The target is the molybdopterin synthase catalytic subunit from a Gammaproteobacteria bacterium.

Target sequence: MHIKICPEAFNPWSEVADYPTHSKMKPGSYGACSVFVGFMRDFNLGDKVRCMELEHYHGMTEKLLTEHAEKVNQQYDLAELLIMHRVGMIYPQDPIVLVAAWSAHRAEAFDGCRDMMEYLKAKATFWKRESLEDSEDQRWVDNRKAMS

Starting binder: MEKNIGGYIVKIELIETENGNELLLSVASIKKSKGRTHESFNMELKKEVAKKIMKDLLEEVKKAKSEEDVKEIVKEILEKYLDEILEDGKKR

Structure prediction before any mutation:
């Protein structure tokens, strides 16, 4: 399993494609891979969003993610679990999060990927700062919605 | 429960999750103007640890002098309770 907090942009599709070649997964040991990619949208709650900045708590965020990822890996009997999360300055269309789960059968891959993504949304320790262009209304920014 | 402190709102809300009822801890800046930045932090927590964190947050955030102070206060309080936060998902 691998977890990376990324201060620079990454290409989630190449990361998923390349990961099996660098992992210790046995060829033929998996029959499914479930992938979730979250992107930055140019809108939030009716507002046009110019950019955003994500900060994490060094050490704490990684520990929370690692502890849960280990639990997910065991609970769903995954062959591998890859998690990448962007931080720093983020612009519309940039990938923010990648969760990829490999397993023998599709149910475990779906369930493990979803479980891990829900944990990221609910419990990962990120500060989010959005820079807005124009808004007719001011509303609360919900970090859970921004990550789904 | 909700408190407005120094241009931030600190609140706890009851929410329904896959693990039952939990509390959502929110710390967010208040924005009402076009083109302004808006900053937030949210974390879902089990009831007992959320109560401890909220109590400490209310005491310490009122001492904050800047945005950086608020972020540091949140960090220190989460670190204080990190073992309890991690225990929420562990089985014996």
């Amino acid at each position: 399993m691998h977890i990376k907090i990324c201060p620079e942009a990454f290409n989630p599709w190449s990361e998923v494609a390349d990961y099996p070649t660098h992992s210790k997964m046995k060829p033929g040991s998996y029959g499914a891979c479930s992938v979730f990619v979250g992107f930055m949208r140019d809108f939030n709650l009716g507002d046009k969003v110019r950019c955003m900045e994500l900060e994490h708590y060094h050490g704490m965020t990684e520990k929370l993610l690692t502890e849960h990822a280990e639990k997910v890996n065991q609970q769903y009997d995954l062959a591998e679990l890859l998690i990448m999360h962007r931080v720093g300055m983020i612009y519309p269309q940039d990938p923010i999060v990648l969760v990829a789960a490999w397993s023998a059968h599709r149910a475990e891959a779906f369930d493990g990927c979803r479980d891990m993504m829900e944990y990221l949304k609910a419990k990962a320790t990120f500060w989010k700062r959005e820079s807005l262009e124009d808004s007719e209304d001011q509303r609360w920014v919900d970090n859970r919605k921004a990550m789904s | 429960m909700e408190k407005n402190i120094g241009g931030y709102i600190v609140k706890i809300e009851l929410i329904e999750t896959e693990n039952g009822n939990e509390l959502l801890l929110s710390v967010a800046s208040i924005k009402k103007s076009k083109g302004r930045t808006h900053e937030s932090f949210n974390m879902e927590l089990k009831k007992e640890v959320a109560k401890k964190i909220m109590k400490d947050l209310l005491e310490e955030v009122k001492k904050a002098k800047s945005e950086e102070d608020v972020k540091e206060i949140v960090k220190e309080i989460l670190e204080k309770y990190l073992d309890e936060i991690l225990e929420d998902g562990k089985k014996r």

Nothing here is measured: every structure and every effect on binding is a computed prediction.

## Step 1

What happens with glutamate in place of the binder's strand residue Ile9, alanine in place of helical Val70 and arginine in place of helical Lys71? On the target, Ile9 meets Trp140, Val70 grazes Trp127, and Lys71 pairs with Glu55 and contacts Tyr57 and Trp127.

Result: Predicted affinity decreases sharply from the starting baseline. No reliable pose emerges, so the cause is unclear.

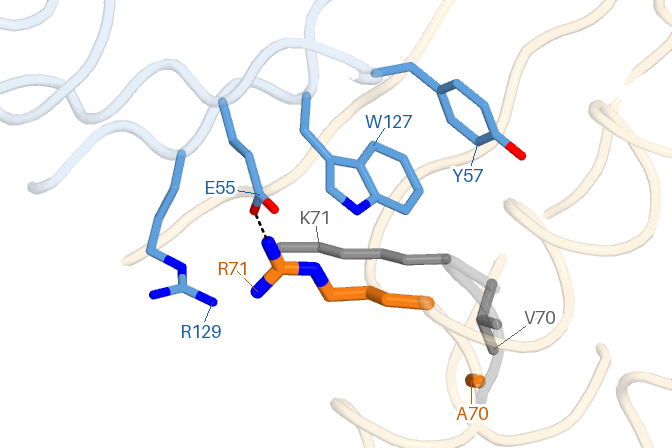
Binder Arg71 and Ala70 near target Glu55, Tyr57 and Trp127, with old side chains gray, new ones orange and target residues blue. Only one of the repeated predictions is pictured each time, with dashes for its possible hydrogen bonds; the text follows the consensus of the predictions, so the two can differ.

## Step 2

How about leucine in place of Ile9, aspartate in place of Glu79 and lysine in place of Leu82? Both helix residues rest on the target's Met60, and Leu82 also on its Leu64.

Result: A large decrease in predicted affinity, with no trustworthy pose. Charge at 82 may suit these greasy partners poorly.

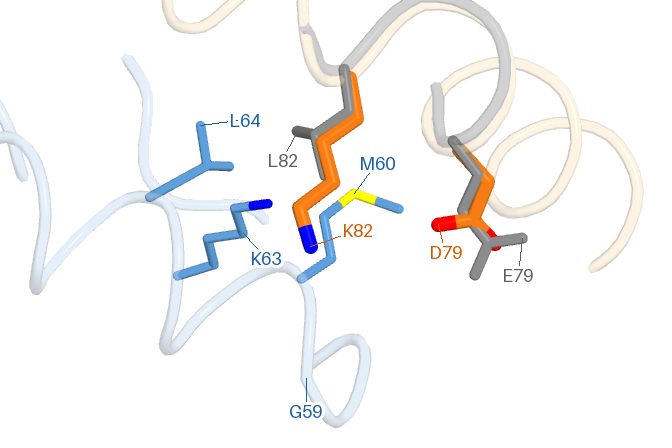
Binder Lys82 and Asp79, overlaid on the earlier pose, near target Met60 and Leu64.

## Step 3

What about arginine in place of His38 and leucine in place of Ile9, Met43 and Glu44? Along the binder's pairing strand, His38 bonds to target Glu130's backbone, Met43 touches target Lys123 and Thr125, and Glu44 contacts target Ala122, Lys123 and Arg144.

Result: Predicted affinity barely moves. In a shifted pose, Arg38 gains salt bridges to target Asp47 and Glu130, perhaps offset by losing the target's Arg144 and Trp140.

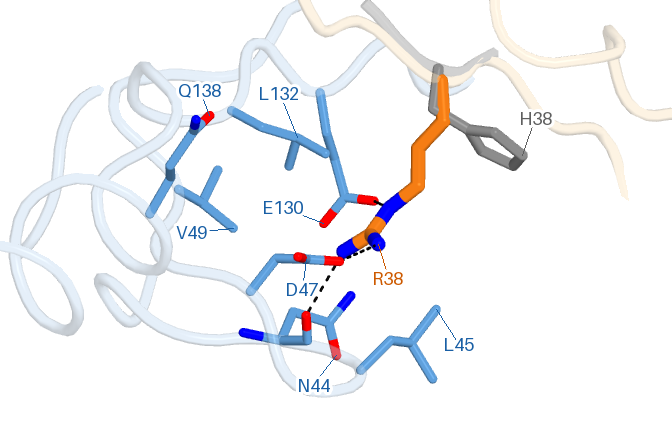
Binder Arg38 near target Asp47, Glu130 and Leu132.

## Step 4

What does methionine in place of Leu82 do alone, against the target's Met60 and Leu64?

Result: Predicted affinity decreases. Met82 keeps only Met60, suggesting that branched leucine fits this patch better.

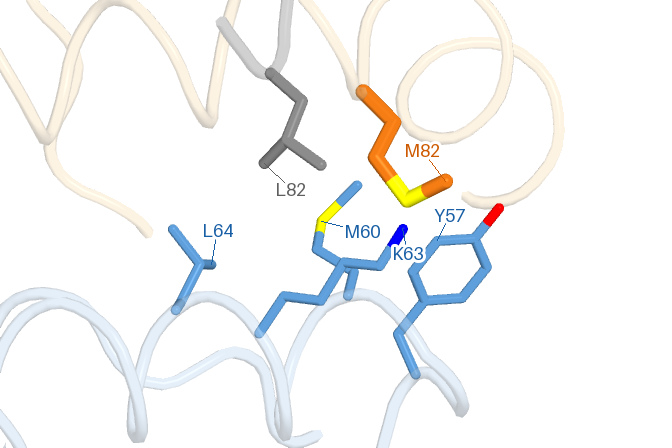
Binder Met82 near target Met60 and Leu64.

## Step 5

What follows from threonine in place of Ile30, glutamine in place of Lys34, glycine in place of Glu44 and glutamate in place of Leu45? Of these strand and loop residues, only Glu44 engages the target appreciably, around Ala122.

Result: Predicted affinity decreases steeply, and the pose is uncertain. Flexible glycine may loosen the strand pairing.

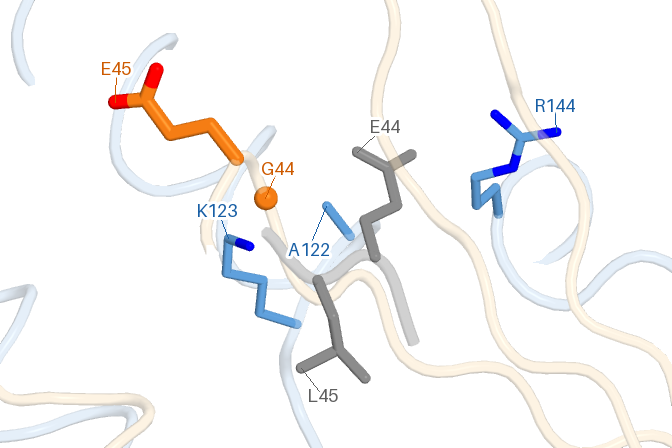
Binder Gly44 and Glu45, overlaid on the earlier pose, near target Ala122, Lys123 and Arg144.

## Step 6

And histidine in place of Lys34, asparagine in place of Met43 and glutamine in place of Gly89? Lys34 brushes target Ser135, Met43 lies on target Lys123 and Thr125, and helical Gly89 bonds through its backbone to target Lys71.

Result: The model predicts a large decrease in affinity and finds no dependable pose. Polar asparagine may forfeit methionine's packing.

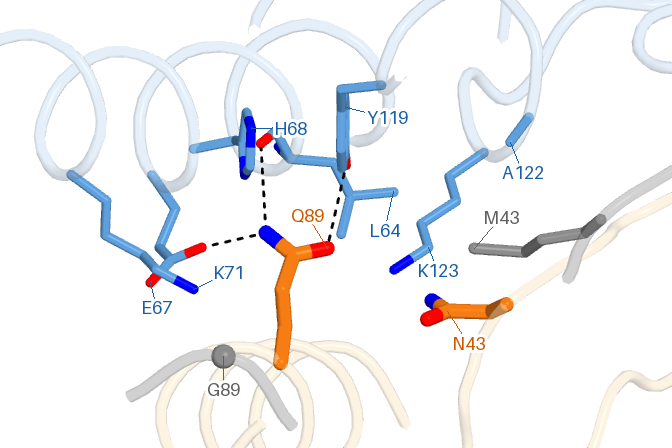
Binder Gln89 and Asn43 near target Lys71, Tyr119 and Lys123.

## Step 7

What comes of aspartate in place of Glu22, a strand residue salt-bridged to the target's Lys123?

Result: Predicted affinity increases greatly, making this the baseline. The shorter Asp22 hardly reaches Lys123, so the contacts leave the gain unexplained.

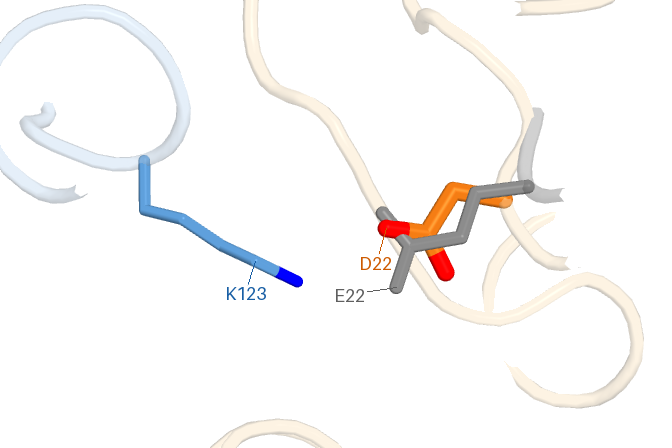
Binder Asp22 near target Lys123.

## Step 8

How does tyrosine fare in place of Leu82, which now lies against target Lys63 and Leu64?

Result: Predicted affinity decreases. Tyr82 keeps both partners, but binder Phe41 loses target Phe126 and binder Met43 loses target Thr125. The bulky ring may disturb the fit.

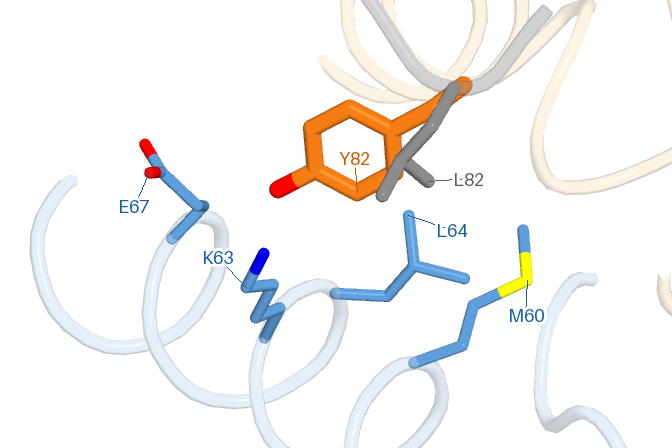
Binder Tyr82 near target Lys63 and Leu64.

## Step 9

What about arginine in place of His38 and Lys90, serine in place of Glu39 and glutamine in place of Gly89? On the target, His38 pairs with Glu130's backbone, Glu39 bridges to Arg129 and Lys90 touches Lys71; Gly89 now lacks a steady partner.

Result: Predicted affinity increases, and all four swaps join the baseline. Arg38 bridges to target Asp47 and Glu130, and Ser39 hydrogen-bonds to target Arg129. At the helix end, Gln89 bonds to target Leu64, Lys71 and Tyr119, while Arg90 pairs with target Glu67. Matching charges and new hydrogen bonds plausibly help, though no swap is isolated.

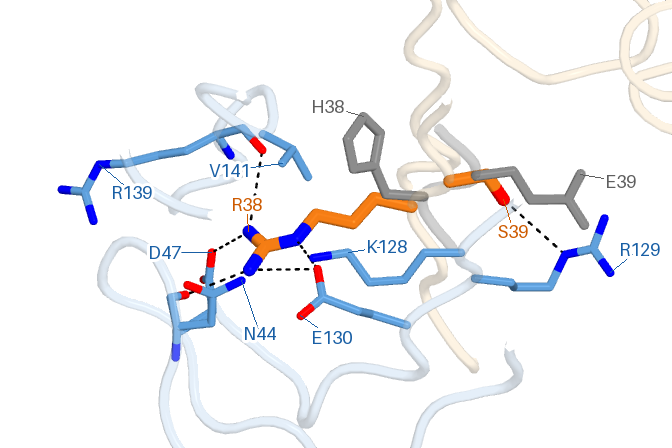
Binder Arg38 and Ser39 near target Asp47, Arg129 and Glu130.

## Step 10

What happens with methionine in place of Ile30, tyrosine in place of Arg36 and asparagine in place of Glu44? Ile30 now touches target Gln138 and Trp140, while loop residue Arg36 and Glu44 make backbone bonds to target Leu132 and Ala122, respectively.

Result: There is a decrease in predicted affinity. Tyr36 keeps its bond, but Asn44 does not and Met30 loses its partners; either loss could matter.

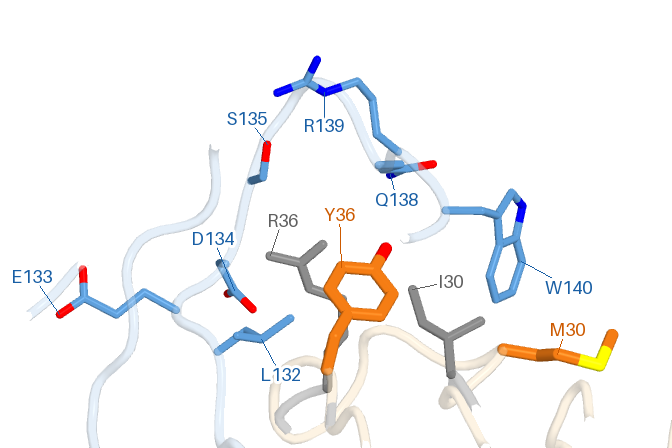
Binder Tyr36 and Met30 near target Leu132, Gln138 and Trp140.

## Step 11

What of serine in place of Glu18, histidine in place of Lys31 and arginine in place of Gly35? Only Gly35, in a loop, even grazes the target, at Asp134.

Result: Predicted affinity increases, and this becomes the baseline. None of the new residues makes steady contact, but binder Arg36 gains a salt bridge to target Asp134 and binder Phe41 regains target Phe126, suggesting an indirect effect.

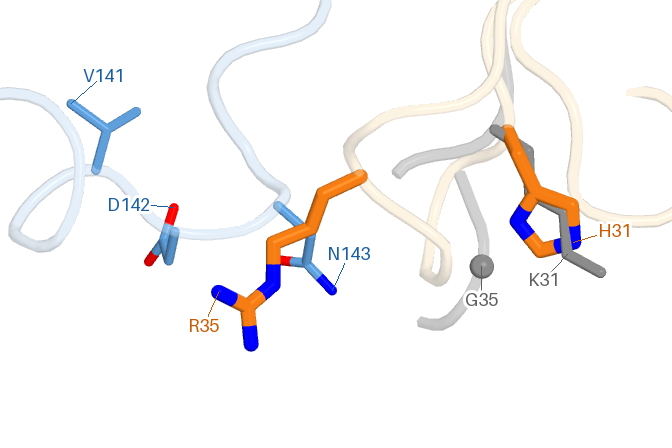
Binder Arg35 and His31 near target Val141, Asp142 and Asn143, with the old binder overlaid on the new pose.

## Step 12

How about proline in place of Val27, leucine in place of Glu44 and tyrosine in place of Leu86? Strand residue Val27 touches target Trp127, Glu44 bonds to target Ala122, and helical Leu86 lies on target Lys63, Leu64 and Glu67.

Result: Predicted affinity decreases sharply. The pose shifts, losing the Ala122 bond and the Glu67 contact at 86. Proline, lacking an amide hydrogen, may distort its strand.

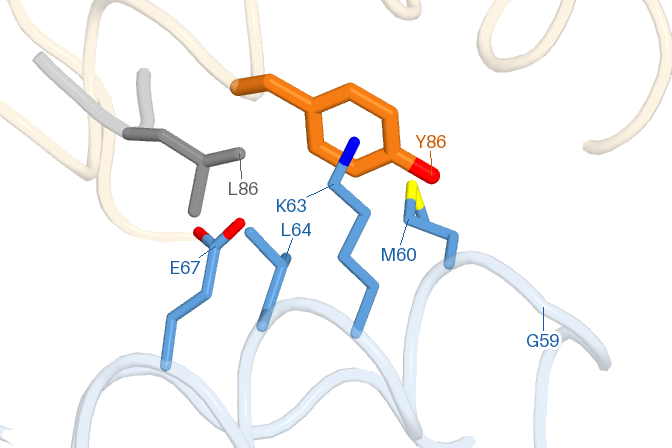
Binder Tyr86 near target Lys63, Leu64 and Glu67.

## Step 13

What follows from tyrosine in place of Arg38 and Leu82, leucine in place of Glu44 and histidine in place of Gln89? Their target partners include Asp47 and Glu130 for Arg38, Met60 and Leu64 for Leu82, Ala122 for Glu44, and Tyr119 for Gln89.

Result: The predicted decrease in affinity is large. His89 and Leu44 keep those partners, but Tyr38 loses both salt bridges and Tyr82 leaves Leu64, making the tyrosines likely contributors.

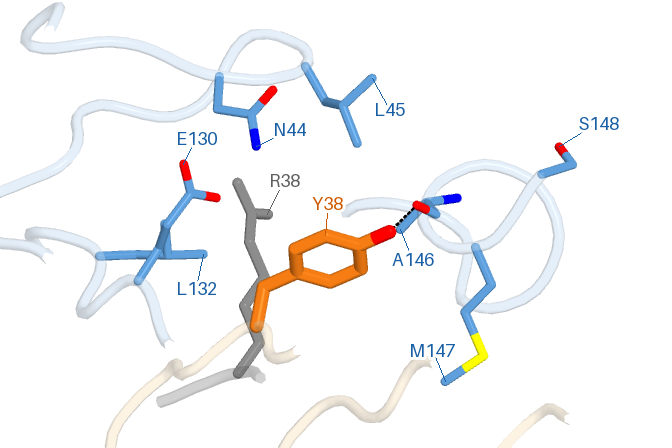
Binder Tyr38 near target Leu45, Glu130 and Leu132.

## Step 14

And isoleucine in place of Lys32, methionine in place of Leu86 and leucine in place of Arg92? Loop residue Lys32 has no steady partner, Leu86 covers target Lys63, Leu64 and Glu67, and terminal Arg92 bonds to target Lys71.

Result: Predicted affinity is essentially unchanged, and the baseline stays. The Leu64 contact and Lys71 bond go, so neither seems essential.

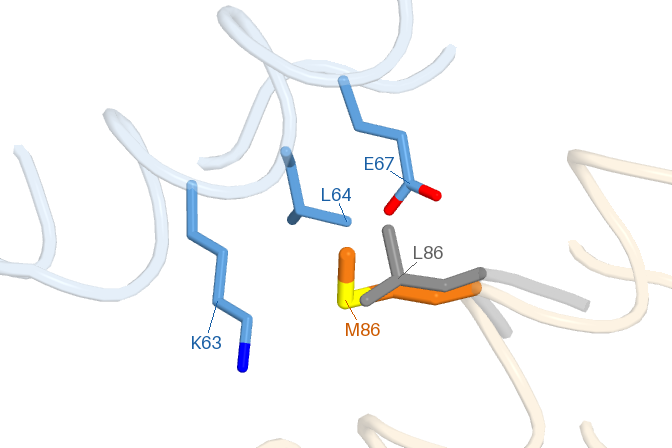
Binder Met86 near target Lys63, Leu64 and Glu67.

## Step 15

What about isoleucine in place of Lys75, aspartate in place of Leu86 and tyrosine in place of Arg90? Along the helix, Lys75 touches target Tyr57, Leu86 covers the patch around target Leu64, and Arg90 pairs with target Glu67.

Result: Predicted affinity decreases. Ile75 keeps Tyr57. Asp86 bridges to target Lys63 but sits near Glu67, whose salt bridge Tyr90 loses, so charge mismatch is a plausible cause.

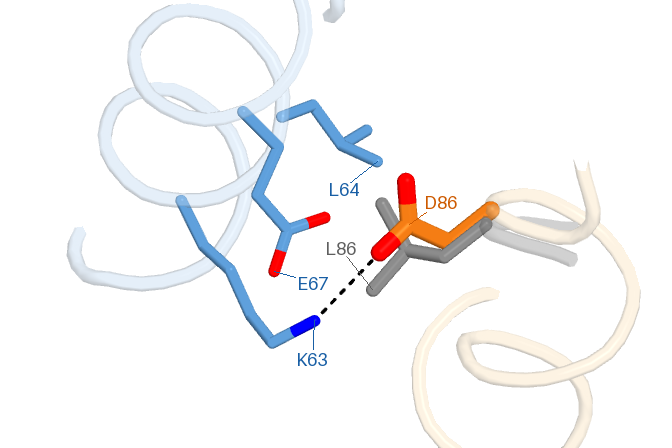
Binder Asp86 near target Lys63, Leu64 and Glu67.

## Step 16

What comes of methionine in place of Ile30, glutamine in place of Arg35, lysine in place of Glu44 and aspartate in place of Lys71? The first two lack steady partners, Glu44 holds target Ala122, and Lys71 pairs with target Glu55.

Result: Affinity is predicted to decrease steeply. The pose shifts, Lys44 disengages, and Asp71 faces Glu55, probably replacing attraction with repulsion.

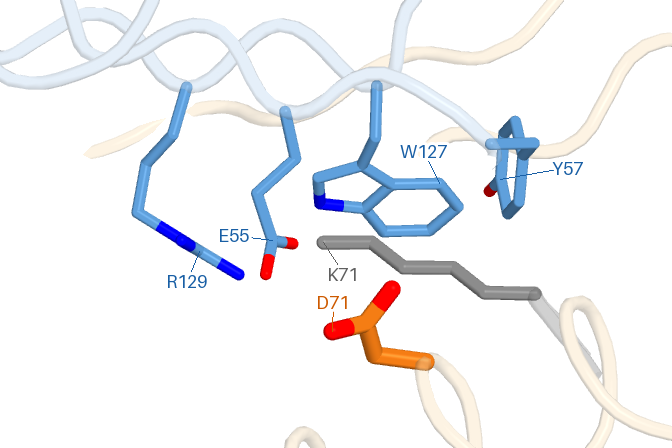
Binder Asp71 near target Glu55, Tyr57 and Trp127.

## Step 17

How about glutamate in place of Asp22, valine in place of Ser39 and Phe41, and isoleucine in place of Leu86? On the target, Asp22 grazes Lys123, Ser39 touches Trp127 and Arg129, Phe41 spans Tyr57, Thr125, Phe126 and Trp127, and Leu86 covers the Leu64 patch.

Result: A large decrease in predicted affinity follows. Val39 keeps its partners, Ile86 loses Leu64, and little Val41 reaches only Trp127. Losing the ring probably hurts, as may undoing step 7, although the Lys123 salt bridge returns.

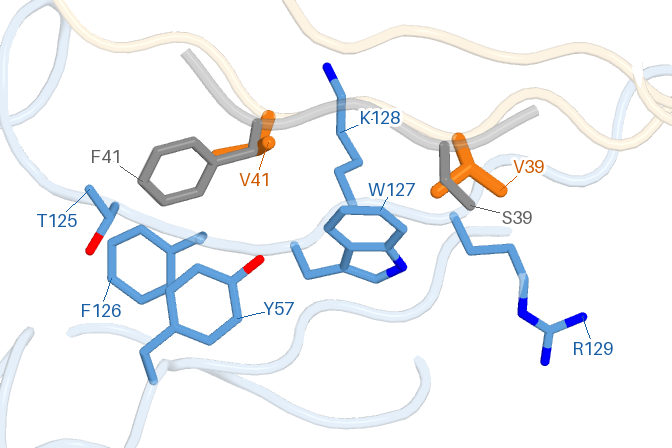
Binder Val41 and Val39 near target Tyr57, Phe126, Trp127 and Arg129.

## Step 18

What happens with serine in place of Arg38 and Glu67, and arginine in place of Lys71? These binder residues form salt bridges: Arg38 to target Asp47 and Glu130, helical Glu67 to target Arg129, and Lys71 to target Glu55.

Result: Predicted affinity decreases. Arg71 keeps its bridge, so those lost by the serines are the likelier cause.

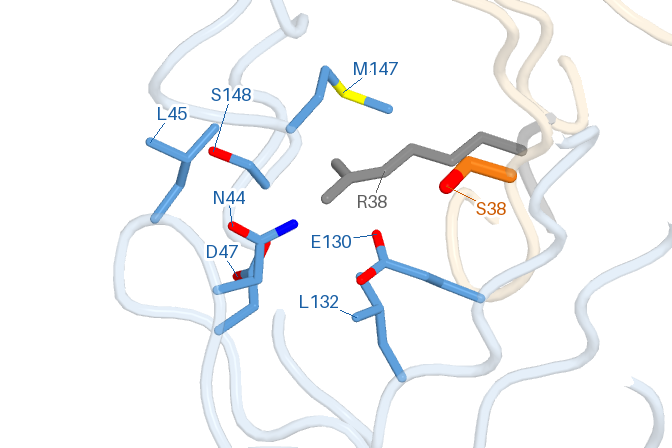
Binder Ser38 near target Asp47, Glu130 and Leu132.

## What the target wants

The best design is the baseline from step 11, carrying the swaps of steps 7, 9 and 11. Its predicted affinity is far above the start's, with a confidently modelled interface.

Final binder: MEKNIGGYIVKIELIETSNGNDLLLSVASIHKSKRRTRSSFNMELKKEVAKKIMKDLLEEVKKAKSEEDVKEIVKEILEKYLDEILEDQRKR

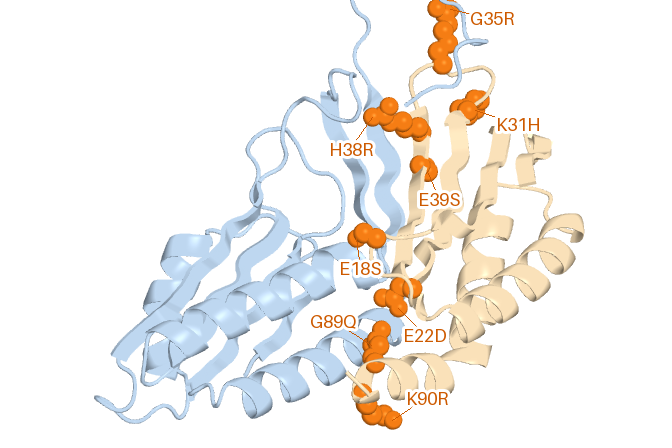
The final complex, with the target pale blue, the binder pale orange and side chains changed from the start as orange spheres.

The predictions favor a binder that pairs its backbone with the target's at binder positions 36, 38, 40 and 44, and lays a helix over the target's Tyr57, Met60 and Leu64. Packing appears to call for an aromatic ring at binder position 41, beside target Tyr57 and Trp127, and nonpolar side chains at 43, 78, 82 and 86.

Around this core, the favored design matches charges: binder Arg36 with target Asp134, Arg38 with target Asp47 and Glu130, Glu67 with target Arg129, Lys71 with target Glu55, and Arg90 with target Glu67. Binder Gln89 adds a hydrogen bond to target Tyr119.

Single swaps give the firmest predictions: aspartate over glutamate at 22, and leucine over methionine or tyrosine at 82. Combined swaps argue more tentatively against acids at 71 or 86, proline at 27, a small residue at 41, and giving up Arg38 or Glu44.